Researcher: The surface this antibody Fv covers is a patch of strands and adjoining loops on the Transport-associated OB type 1 domain-containing protein from Alphaproteobacteria.

The target sequence is MEISAKNQIRGIVTSVIHGQSYAQIAVEQTDADEQPTGSFIHAAVPVDICKRMNLSKGNHVTCIFPAATVILAKH

The starting design is VH: QVQLKESGPGLVAPSQSLSITCTVSGFSLTDYHVNWVRQPPEKGLEWLGMITKRGSTYYNSALKSRLSITKDNSKSQVFLKMNSLQTDDTARYYCAMMKSPAGMAYWGQGTLVTVSA VL: NIMMTQSPSSLAVSAGEKVTMSCKSSQSFTEDNPLDVYIAWYQQKPGQSPKLLIYWGDERASGVPDRFTGSGSGTDFTLTINSVQTEDLAVYYCHQLYKIYTFGGGTKLEIK

Modelled complex:
């Protein structure tokens, strides 16, 4: 599978909380040895899609997002 | 098919160093992590450390100054070295293969190391 | 290091009874970092190497009977054996796999 988005972060699903319409999913970023890093990415996935994918805690996933969605905050 | 086997010295004098070899088969050391675990007689399990598929090492913080884990991917061997042995280092020493952070699915039979004057 | 405390240290039950054993972590986690993802359980029968029973807190390893169930969240984790069989005589260990790994002290299960 080829994907044009440059932002691709591997991680482990640590939390799946189903709301009415969306599941709130927390993903802990992993390093090249698949070890957790303490950094998190959050996703909101439609509940029917979350169930179809069988997303659950412990799953290895890749978080993919367009460059245009990144917000930078400078100090 | 997956097998791990520990080979160690059996008896070691205090203050000496321990060297144990874990020989693996049925998987590649470049695809999985290998952990070292020990168990003193009639006591619980103690994690010693891990060498990752990419060669990074992690150690039990209480033992870190005395431990070294290395491997030879081409020989399918992982090596544990522990310095400055004392009698309370007497234990059965295991190597175990880990799927990434899902637990240690395959264990060797362990090798007994006795530290005695 | 995260310390793991298991209780009870030992128990004895009759075959067919339900057994529950506890494993508690020394560290609280935020909602985003629940330790239960990084929990495994092992069975060690007399004279044998440990055998993986449960990984990711609640997933049964290959070949593990349905009577074994892992559960828990936050700092409190549980292994349940729904209907104990005579072959379940063993010591059971919990194990956390977050960065620097630690085992619990074990729970010895005896069958009357």
């Amino acid at each position: 599978m080829e994907i044009s988005a440059k932002n691709q972060i591997r991680g482990i699903v640590t939390s799946v909380i189903h709301g009415q319409s969306y599941a709130q999913i927390a993903v802990e970023q992993t390093d090249a040895d698949e070890q957790p890093t303490g950094s998190f990415i959050h996703a909101a996935v439609p509940v029917d899609i979350c169930k179809r994918m069988n997303l659950s805690k412990g799953n290895h996933v890749t978080c993919i997002f367009p460059a245009a969605t990144v917000i930078l905050a400078k100090h | 098919q997956v097998q791990l086997k520990e080979s160690g010295p059996g008896l070691v004098a205090p203050s000496q160093s321990l060297s144990i070899t874990c020989t693996v088969s049925g998987f590649s050391l470049t695809d999985y992590h290998v952990n070292w675990v020990r168990q003193p007689p009639e006591k619980g399990l103690e994690w010693l450390g891990m060498i990752t598929k990419r060669g990074s090492t992690y150690y039990n913080s209480a033992l870190k100054s005395r431990l070294s884990i290395t491997k030879d991917n081409s020989k399918s061997q992982v090596f544990l070295k522990m310095n400055s042995l004392q009698t309370d280092d007497t234990a059965r020493y295991y190597c175990a293969m880990m799927k990434s952070p899902a637990g240690m699915a395959y264990w060797g039979q362990g090798t007994l190391v006795t530290v005695s004057a | 290091n995260i310390m793991m405390t298991q209780s009870p240290s030992s128990l004895a039950v009759s075959a067919g009874e339900k057994v529950t054993m506890s494993c508690k972590s020394s560290q609280s986690f935020t909602e985003d970092n629940p330790l239960d993802v990084y929990i495994a359980w092992y069975q060690q029968k007399p004279g044998q190497s440990p055998k993986l029973l449960i990984y990711w807190g609640d997933e049964r390893a290959s070949g593990v009977p349905d009577r074994f169930t892992g559960s828990g969240s936050g700092t409190d984790f549980t292994l349940t054996i729904n209907s104990v069989q005579t072959e379940d005589l063993a010591v059971y260990y919990c194990h956390q796999l977050y960065k620097i790994y630690t085992f619990g002290g074990g729970t010895k299960l005896e069958i009357k």

Modeller: Every structure and binding effect here is a computational judgement from a predicted interface, with nothing measured. Numbering is sequential along each chain. HC and LC mark the binder's heavy and light chains, and unmarked residues are the target's.

Researcher: LC Pro34 rests on Thr14, while LC Leu35 has no stable contact. Sort LC Pro34 to Asn with LC Leu35 to Met: stronger binder, weaker binder, or no change?

Modeller: A stronger binder, as predicted, so this becomes the working design. LC Asn34 hydrogen-bonds to the Thr14 backbone, and LC Met35 stays off the target. The new bond or a more flexible loop may help, but neither mutation is tested alone.

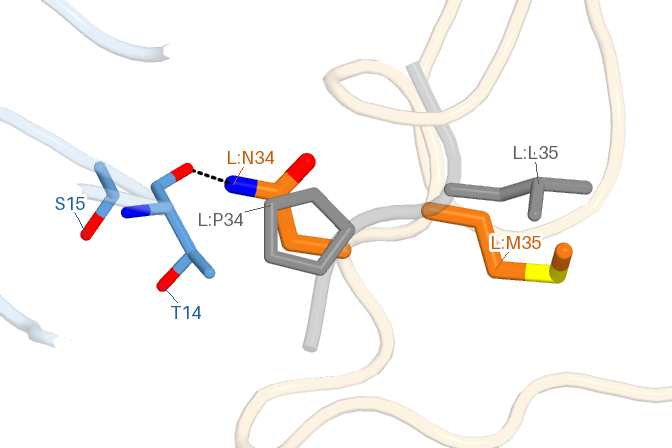
LC Pro34 to Asn and LC Leu35 to Met, with old side chains gray, new ones orange, and target Thr14 and Ser15 blue. These views use one predicted model apiece and draw its polar contacts as dashes; the description keeps to bonds found in a majority of the models.

Researcher: LC Tyr98 hydrogen-bonds to Glu28 and lies against it and Pro36. What is the net effect of LC Tyr98 to Arg?

Modeller: No net effect is predicted, so tyrosine stays. Arginine forms a salt bridge with Glu28 and still touches Pro36, apparently covering both of tyrosine's roles.

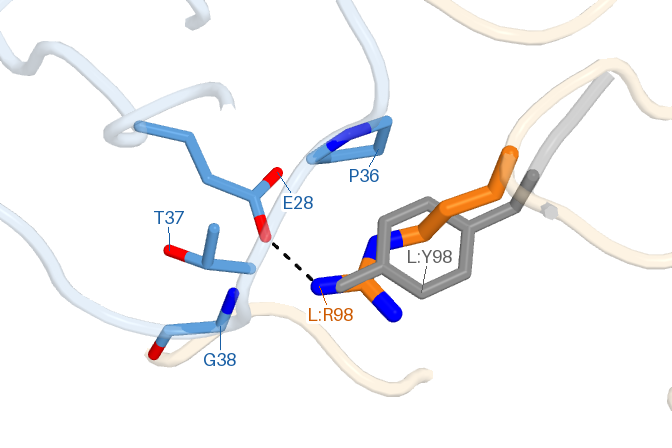
LC Tyr98 to Arg near target Glu28 and Pro36.

Researcher: HC Ser100 bonds through its backbone to His60. What is the effect of HC Ser100 to Leu?

Modeller: Positive, in the prediction, and leucine joins the working design. It keeps the backbone bond and also lies against Glu34, probably covering surface that serine is too small to reach.

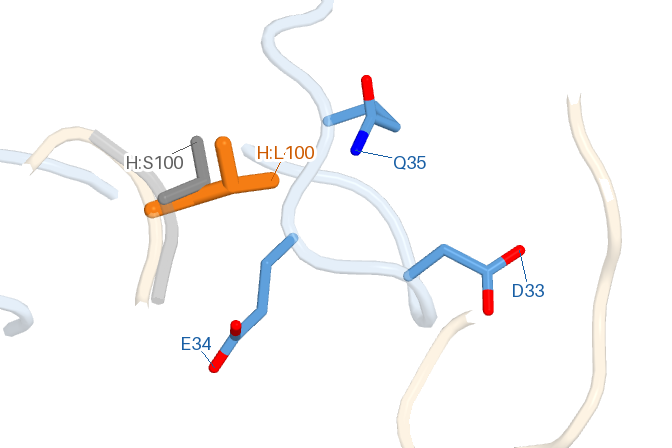
HC Ser100 to Leu near target Asp33, Glu34 and Gln35.

Researcher: Given those contacts with Glu34 and His60, does HC Leu100 to Asn make a better or a worse binder?

Modeller: A worse one, computationally, so leucine remains. Asparagine keeps the His60 bond but trades packing against Glu34 for a hydrogen bond to its backbone. That bond may not repay the cost of stripping water from an amide.

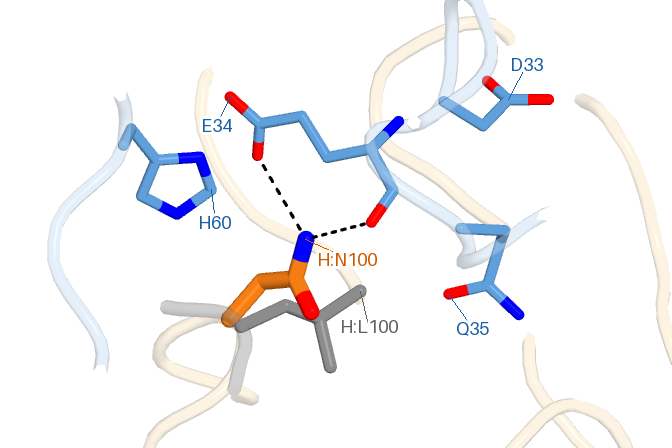
HC Leu100 to Asn near target Glu34 and His60.

Researcher: LC Asp32 now has no lasting contact, and LC Asn34 only grazes Thr14. Is the effect of LC Asp32 to Trp with LC Asn34 to Arg positive, negative, or null?

Modeller: Negative for predicted affinity, and both are dropped. The tryptophan meets Phe40 and His42 and bonds through its backbone to Thr14, while the arginine brushes Thr14 and Ser15. LC Thr30 loses Phe40 and LC Met35 loses Thr14, so the added bulk may displace the loop.

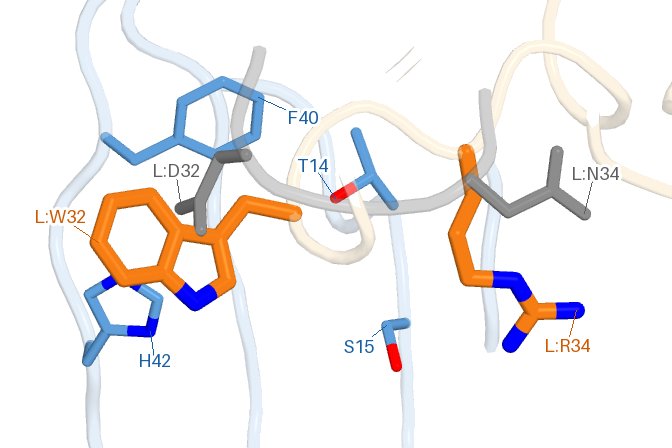
LC Asp32 to Trp and LC Asn34 to Arg near target Thr14, Ser15, Phe40 and His42.

Researcher: HC Thr52 hydrogen-bonds to Asp33, HC Pro101 touches Ile12 and Gly58, and LC Asp58 pairs with Lys57. Do HC Thr52 to Leu, HC Pro101 to Arg and LC Asp58 to Phe weaken or strengthen the grip?

Modeller: They greatly weaken the modelled grip and are discarded. Leucine touches Asp33 and Gln35, arginine shifts to Glu34, Gln35 and Pro36, and phenylalanine leans on Lys57. Taking polar partners from charged residues is plausibly costly, though the three effects cannot be separated.

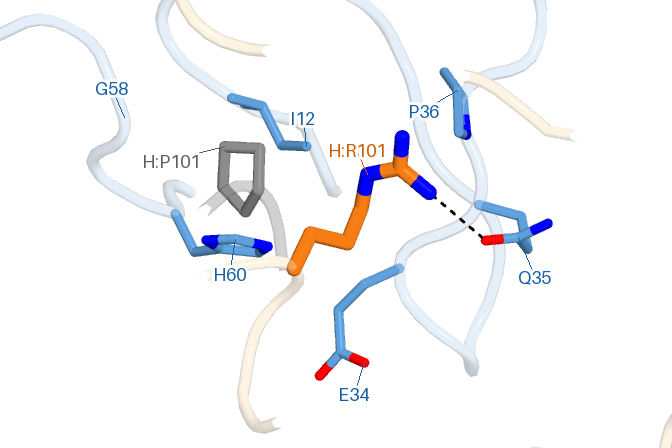
HC Pro101 to Arg near target Ile12, Glu34, Gln35 and Pro36.

Researcher: LC Asp36 forms a salt bridge with Lys57, and LC Tyr38 bonds to Glu28 and touches Pro36. Where does LC Asp36 to Trp with LC Tyr38 to Lys fall: stronger, weaker, or unchanged?

Modeller: Far weaker in predicted binding, so neither is kept. The lysine pairs with Glu28 but leaves Pro36, and the tryptophan hardly reaches Lys57. The new salt bridge seemingly cannot make up for the old one and the ring's packing.

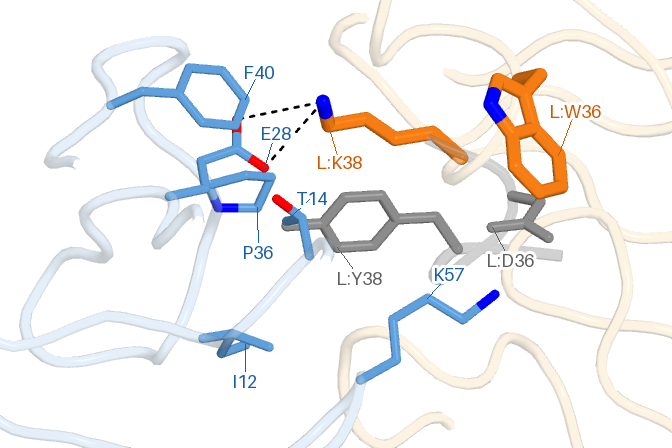
LC Tyr38 to Lys and LC Asp36 to Trp near target Glu28, Pro36 and Lys57.

Researcher: LC Tyr98 still holds Glu28 and Pro36. What is the net effect of LC Tyr98 to Asp?

Modeller: A large net loss in computed binding, so tyrosine stays. Aspartate gives up those contacts and puts a negative charge beside Glu28. Since arginine is tolerated, the position probably needs a hydrogen-bond donor long enough to reach Pro36.

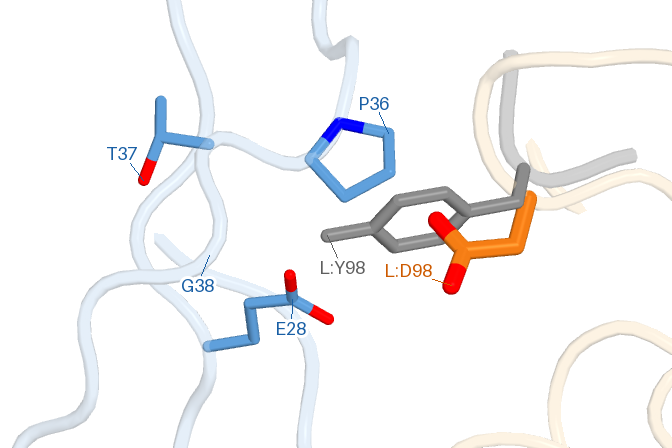
LC Tyr98 to Asp near target Glu28 and Pro36.

Researcher: LC Val37 sits against Thr14 and Lys57. What is the effect of LC Val37 to Glu?

Modeller: Negative, and strongly so in the prediction, so valine is retained. Glutamate keeps touching Thr14 and gains a salt bridge with Lys57, so its own contacts do not explain the loss. Partly burying a charge is one possible cost.

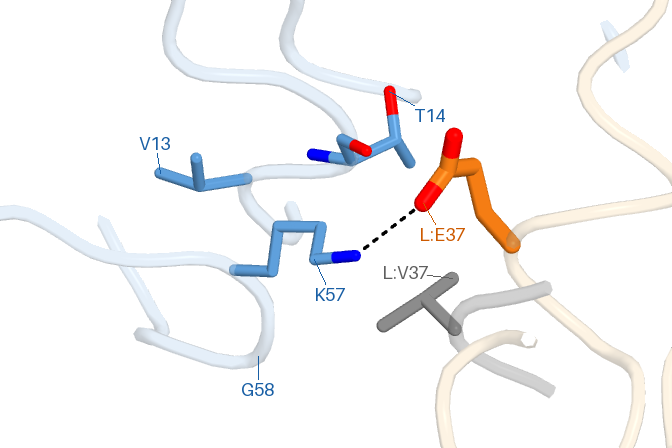
LC Val37 to Glu near target Thr14 and Lys57.

Researcher: HC Lys53 pairs with Glu34, HC Ser56 bonds to Asp33, and LC Asp58 pairs with Lys57. Do HC Lys53 to Arg, HC Ser56 to His and LC Asp58 to Tyr make a better or a worse binder?

Modeller: A far worse one is predicted, and none carries forward. Arginine and histidine keep those partners, but the arginine approaches the target's like-charged Arg10. Tyrosine touches Lys57 and bonds to its backbone, without the salt bridge. Either electrostatic change could contribute.

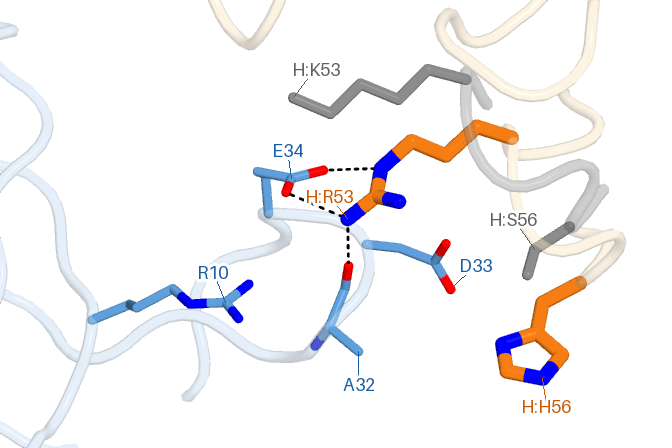
HC Lys53 to Arg and HC Ser56 to His near target Arg10, Asp33 and Glu34.

Researcher: HC Tyr58 bonds to Asp33 and lies against it and Gln35, while LC Asp58 has its Lys57 bridge. Is HC Tyr58 to Trp with LC Asp58 to Tyr positive, negative, or null?

Modeller: Negative for expected affinity, so the working design stands. Tryptophan finds no stable contact, and tyrosine again swaps the salt bridge for packing and a bond to the Lys57 backbone. Both losses may matter.

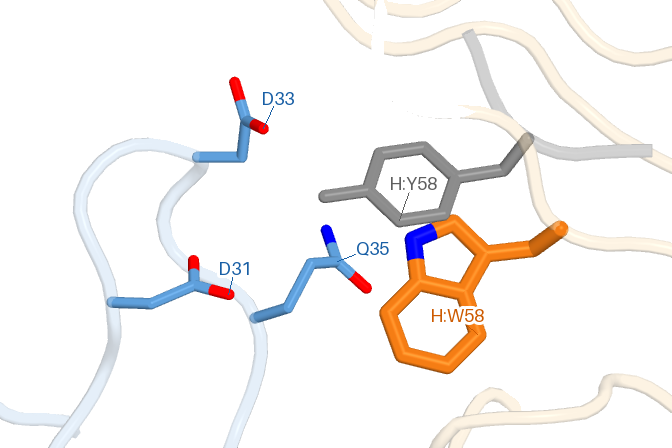
HC Tyr58 to Trp near target Asp31, Asp33 and Gln35.

Researcher: HC Leu100 contacts Glu34 and His60, and LC Asn34 skims Thr14. Does HC Leu100 to Phe with LC Asn34 to Gln weaken or strengthen the grip?

Modeller: Neither: the modelled grip is essentially unchanged, and the variant is set aside. The ring adds Ile12 and Pro36, and glutamine bonds to Ser15, while LC Met35 loses Thr14. Gains and losses may cancel.

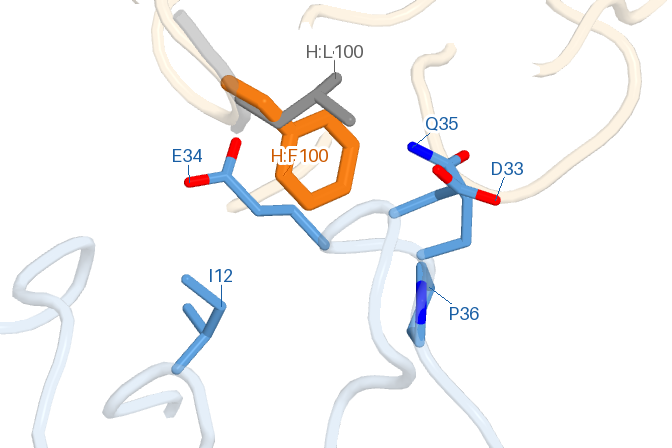
HC Leu100 to Phe near target Ile12, Glu34 and Pro36.

Researcher: LC Asp32 has no regular partner. Sort LC Asp32 to Asn: stronger, weaker, or no change?

Modeller: No change is predicted, so aspartate stays. Asparagine reaches Phe40, but neither that contact nor the charge appears to count for much.

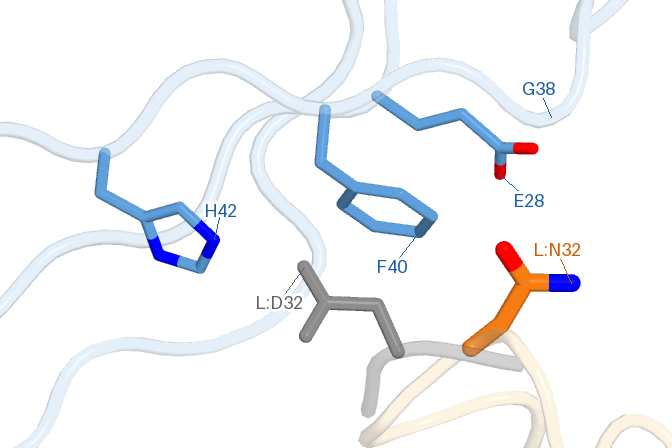
LC Asp32 to Asn near target Phe40 and His42.

Researcher: HC His33 bonds to Glu34, HC Lys99 has no lasting contact, and HC Leu100 meets Glu34 and His60. What is the net effect of HC His33 to Asn, HC Lys99 to Val and HC Leu100 to Asn?

Modeller: No net effect is computed, and none is adopted. HC Asn33 and HC Val99 stay off the target, while HC Asn100 bonds to the Glu34 backbone and keeps His60. Since HC Leu100 to Asn alone fares worse, its companions seem to compensate, though the contacts do not show how.

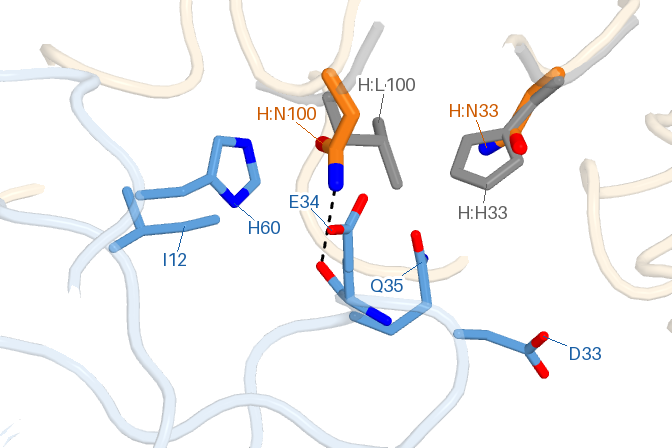
HC Leu100 to Asn and HC His33 to Asn near target Asp33, Glu34 and His60.

Researcher: HC Thr30 is off the interface, HC Leu100 meets Glu34 and His60, and LC Trp56 covers Lys57 and Gly58. Do HC Thr30 to Ser, HC Leu100 to Tyr and LC Trp56 to Phe make a better or a worse binder?

Modeller: A better binder by prediction, and all three enter the working design. Tyrosine adds packing against Ile12 and Pro36, phenylalanine preserves tryptophan's contacts, and serine makes none. The wider packing may help, but HC Phe100 reaches the same residues in a variant with no gain, so the credit belongs to the set.

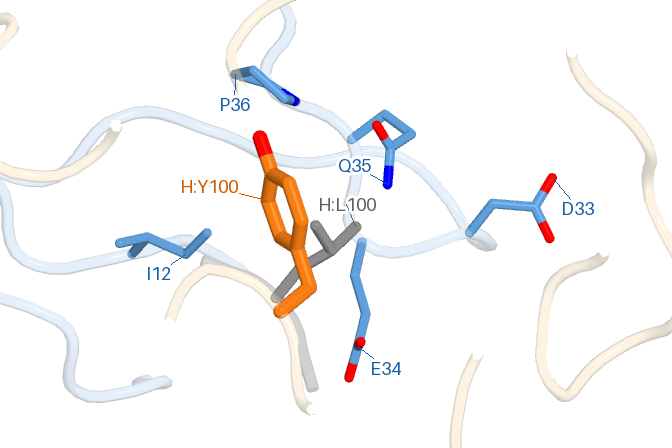
HC Leu100 to Tyr near target Ile12, Glu34 and Pro36.

Researcher: LC Tyr101 hydrogen-bonds to Gln35. Is LC Tyr101 to Leu positive, negative, or null?

Modeller: Negative for predicted affinity, so tyrosine is kept. Leucine has no stable contact, probably because it lacks both the reach and the hydroxyl.

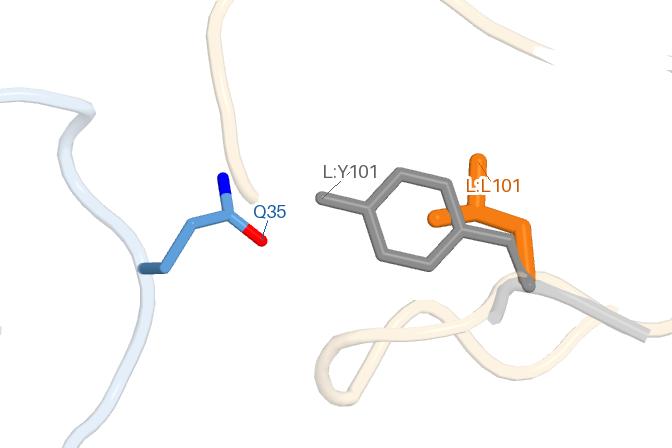
LC Tyr101 to Leu near target Gln35.

Researcher: LC Glu31 rests on Phe40. Does LC Glu31 to Asp weaken or strengthen the grip?

Modeller: Neither, as modelled, and glutamate stays. The shorter side chain loses Phe40, which suggests that this contact contributes little.

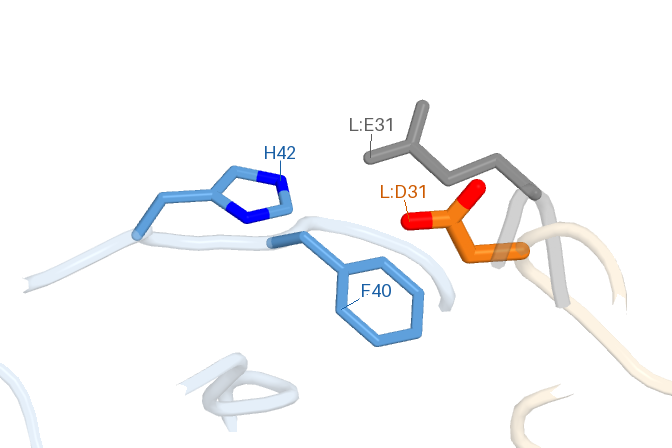
LC Glu31 to Asp near target Phe40 and His42.

Researcher: LC Asn34 grazes Thr14 and Ser15, and LC Val37 touches Thr14 and Lys57. Sort LC Asn34 to Pro with LC Val37 to Pro: stronger, weaker, or no change?

Modeller: A weaker binder is expected, so both are dropped. LC Pro34 makes no lasting contact, LC Pro37 keeps only Thr14, and neighbouring LC Asp36 loses its salt bridge to Lys57. The prolines may constrain the loop into a less suitable shape.

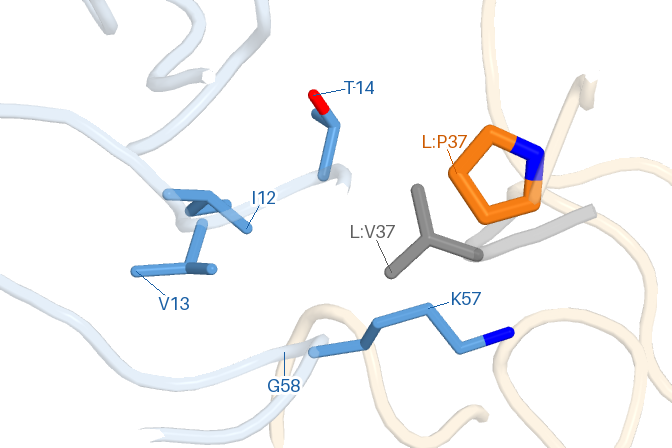
LC Val37 to Pro near target Thr14 and Lys57.

Researcher: Which design is best overall?

Modeller: The one carrying HC Thr30 to Ser, HC Ser100 to Tyr, LC Pro34 to Asn, LC Leu35 to Met and LC Trp56 to Phe. It is predicted to bind far better than the start, with a confidently modelled interface.

Its sequence is VH: QVQLKESGPGLVAPSQSLSITCTVSGFSLSDYHVNWVRQPPEKGLEWLGMITKRGSTYYNSALKSRLSITKDNSKSQVFLKMNSLQTDDTARYYCAMMKYPAGMAYWGQGTLVTVSA VL: NIMMTQSPSSLAVSAGEKVTMSCKSSQSFTEDNNMDVYIAWYQQKPGQSPKLLIYFGDERASGVPDRFTGSGSGTDFTLTINSVQTEDLAVYYCHQLYKIYTFGGGTKLEIK

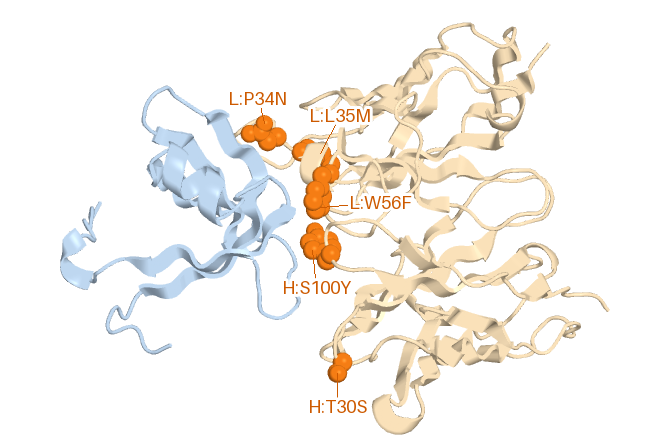
The final complex, with the target pale blue, the binder pale orange and side chains that differ from the start as orange spheres.

Researcher: What does this target want from a binder?

Modeller: The predictions favor hydrogen-bond donors and positive charges around its acidic loop: HC Thr52, HC Arg54, HC Ser56 and HC Tyr58 at Asp33, and HC His33 and HC Lys53 at Glu34. They generally favor a large packing side chain at HC position 100. Tyrosines suit LC positions 38 and 98, against Glu28 and Pro36, with arginine tolerated at the latter, and LC Tyr101 supplies a bond to Gln35. Around Lys57 they favor LC Val37, an aromatic ring at LC position 56, and the acids LC Asp36 and LC Asp58, although those acids change only alongside other mutations.

They disfavor an acid facing Glu28 or replacing LC Val37. On the less certain evidence of combined mutations, they also disfavor replacing polar partners with hydrophobic bulk, and adding large residues or prolines to the first LC binding loop.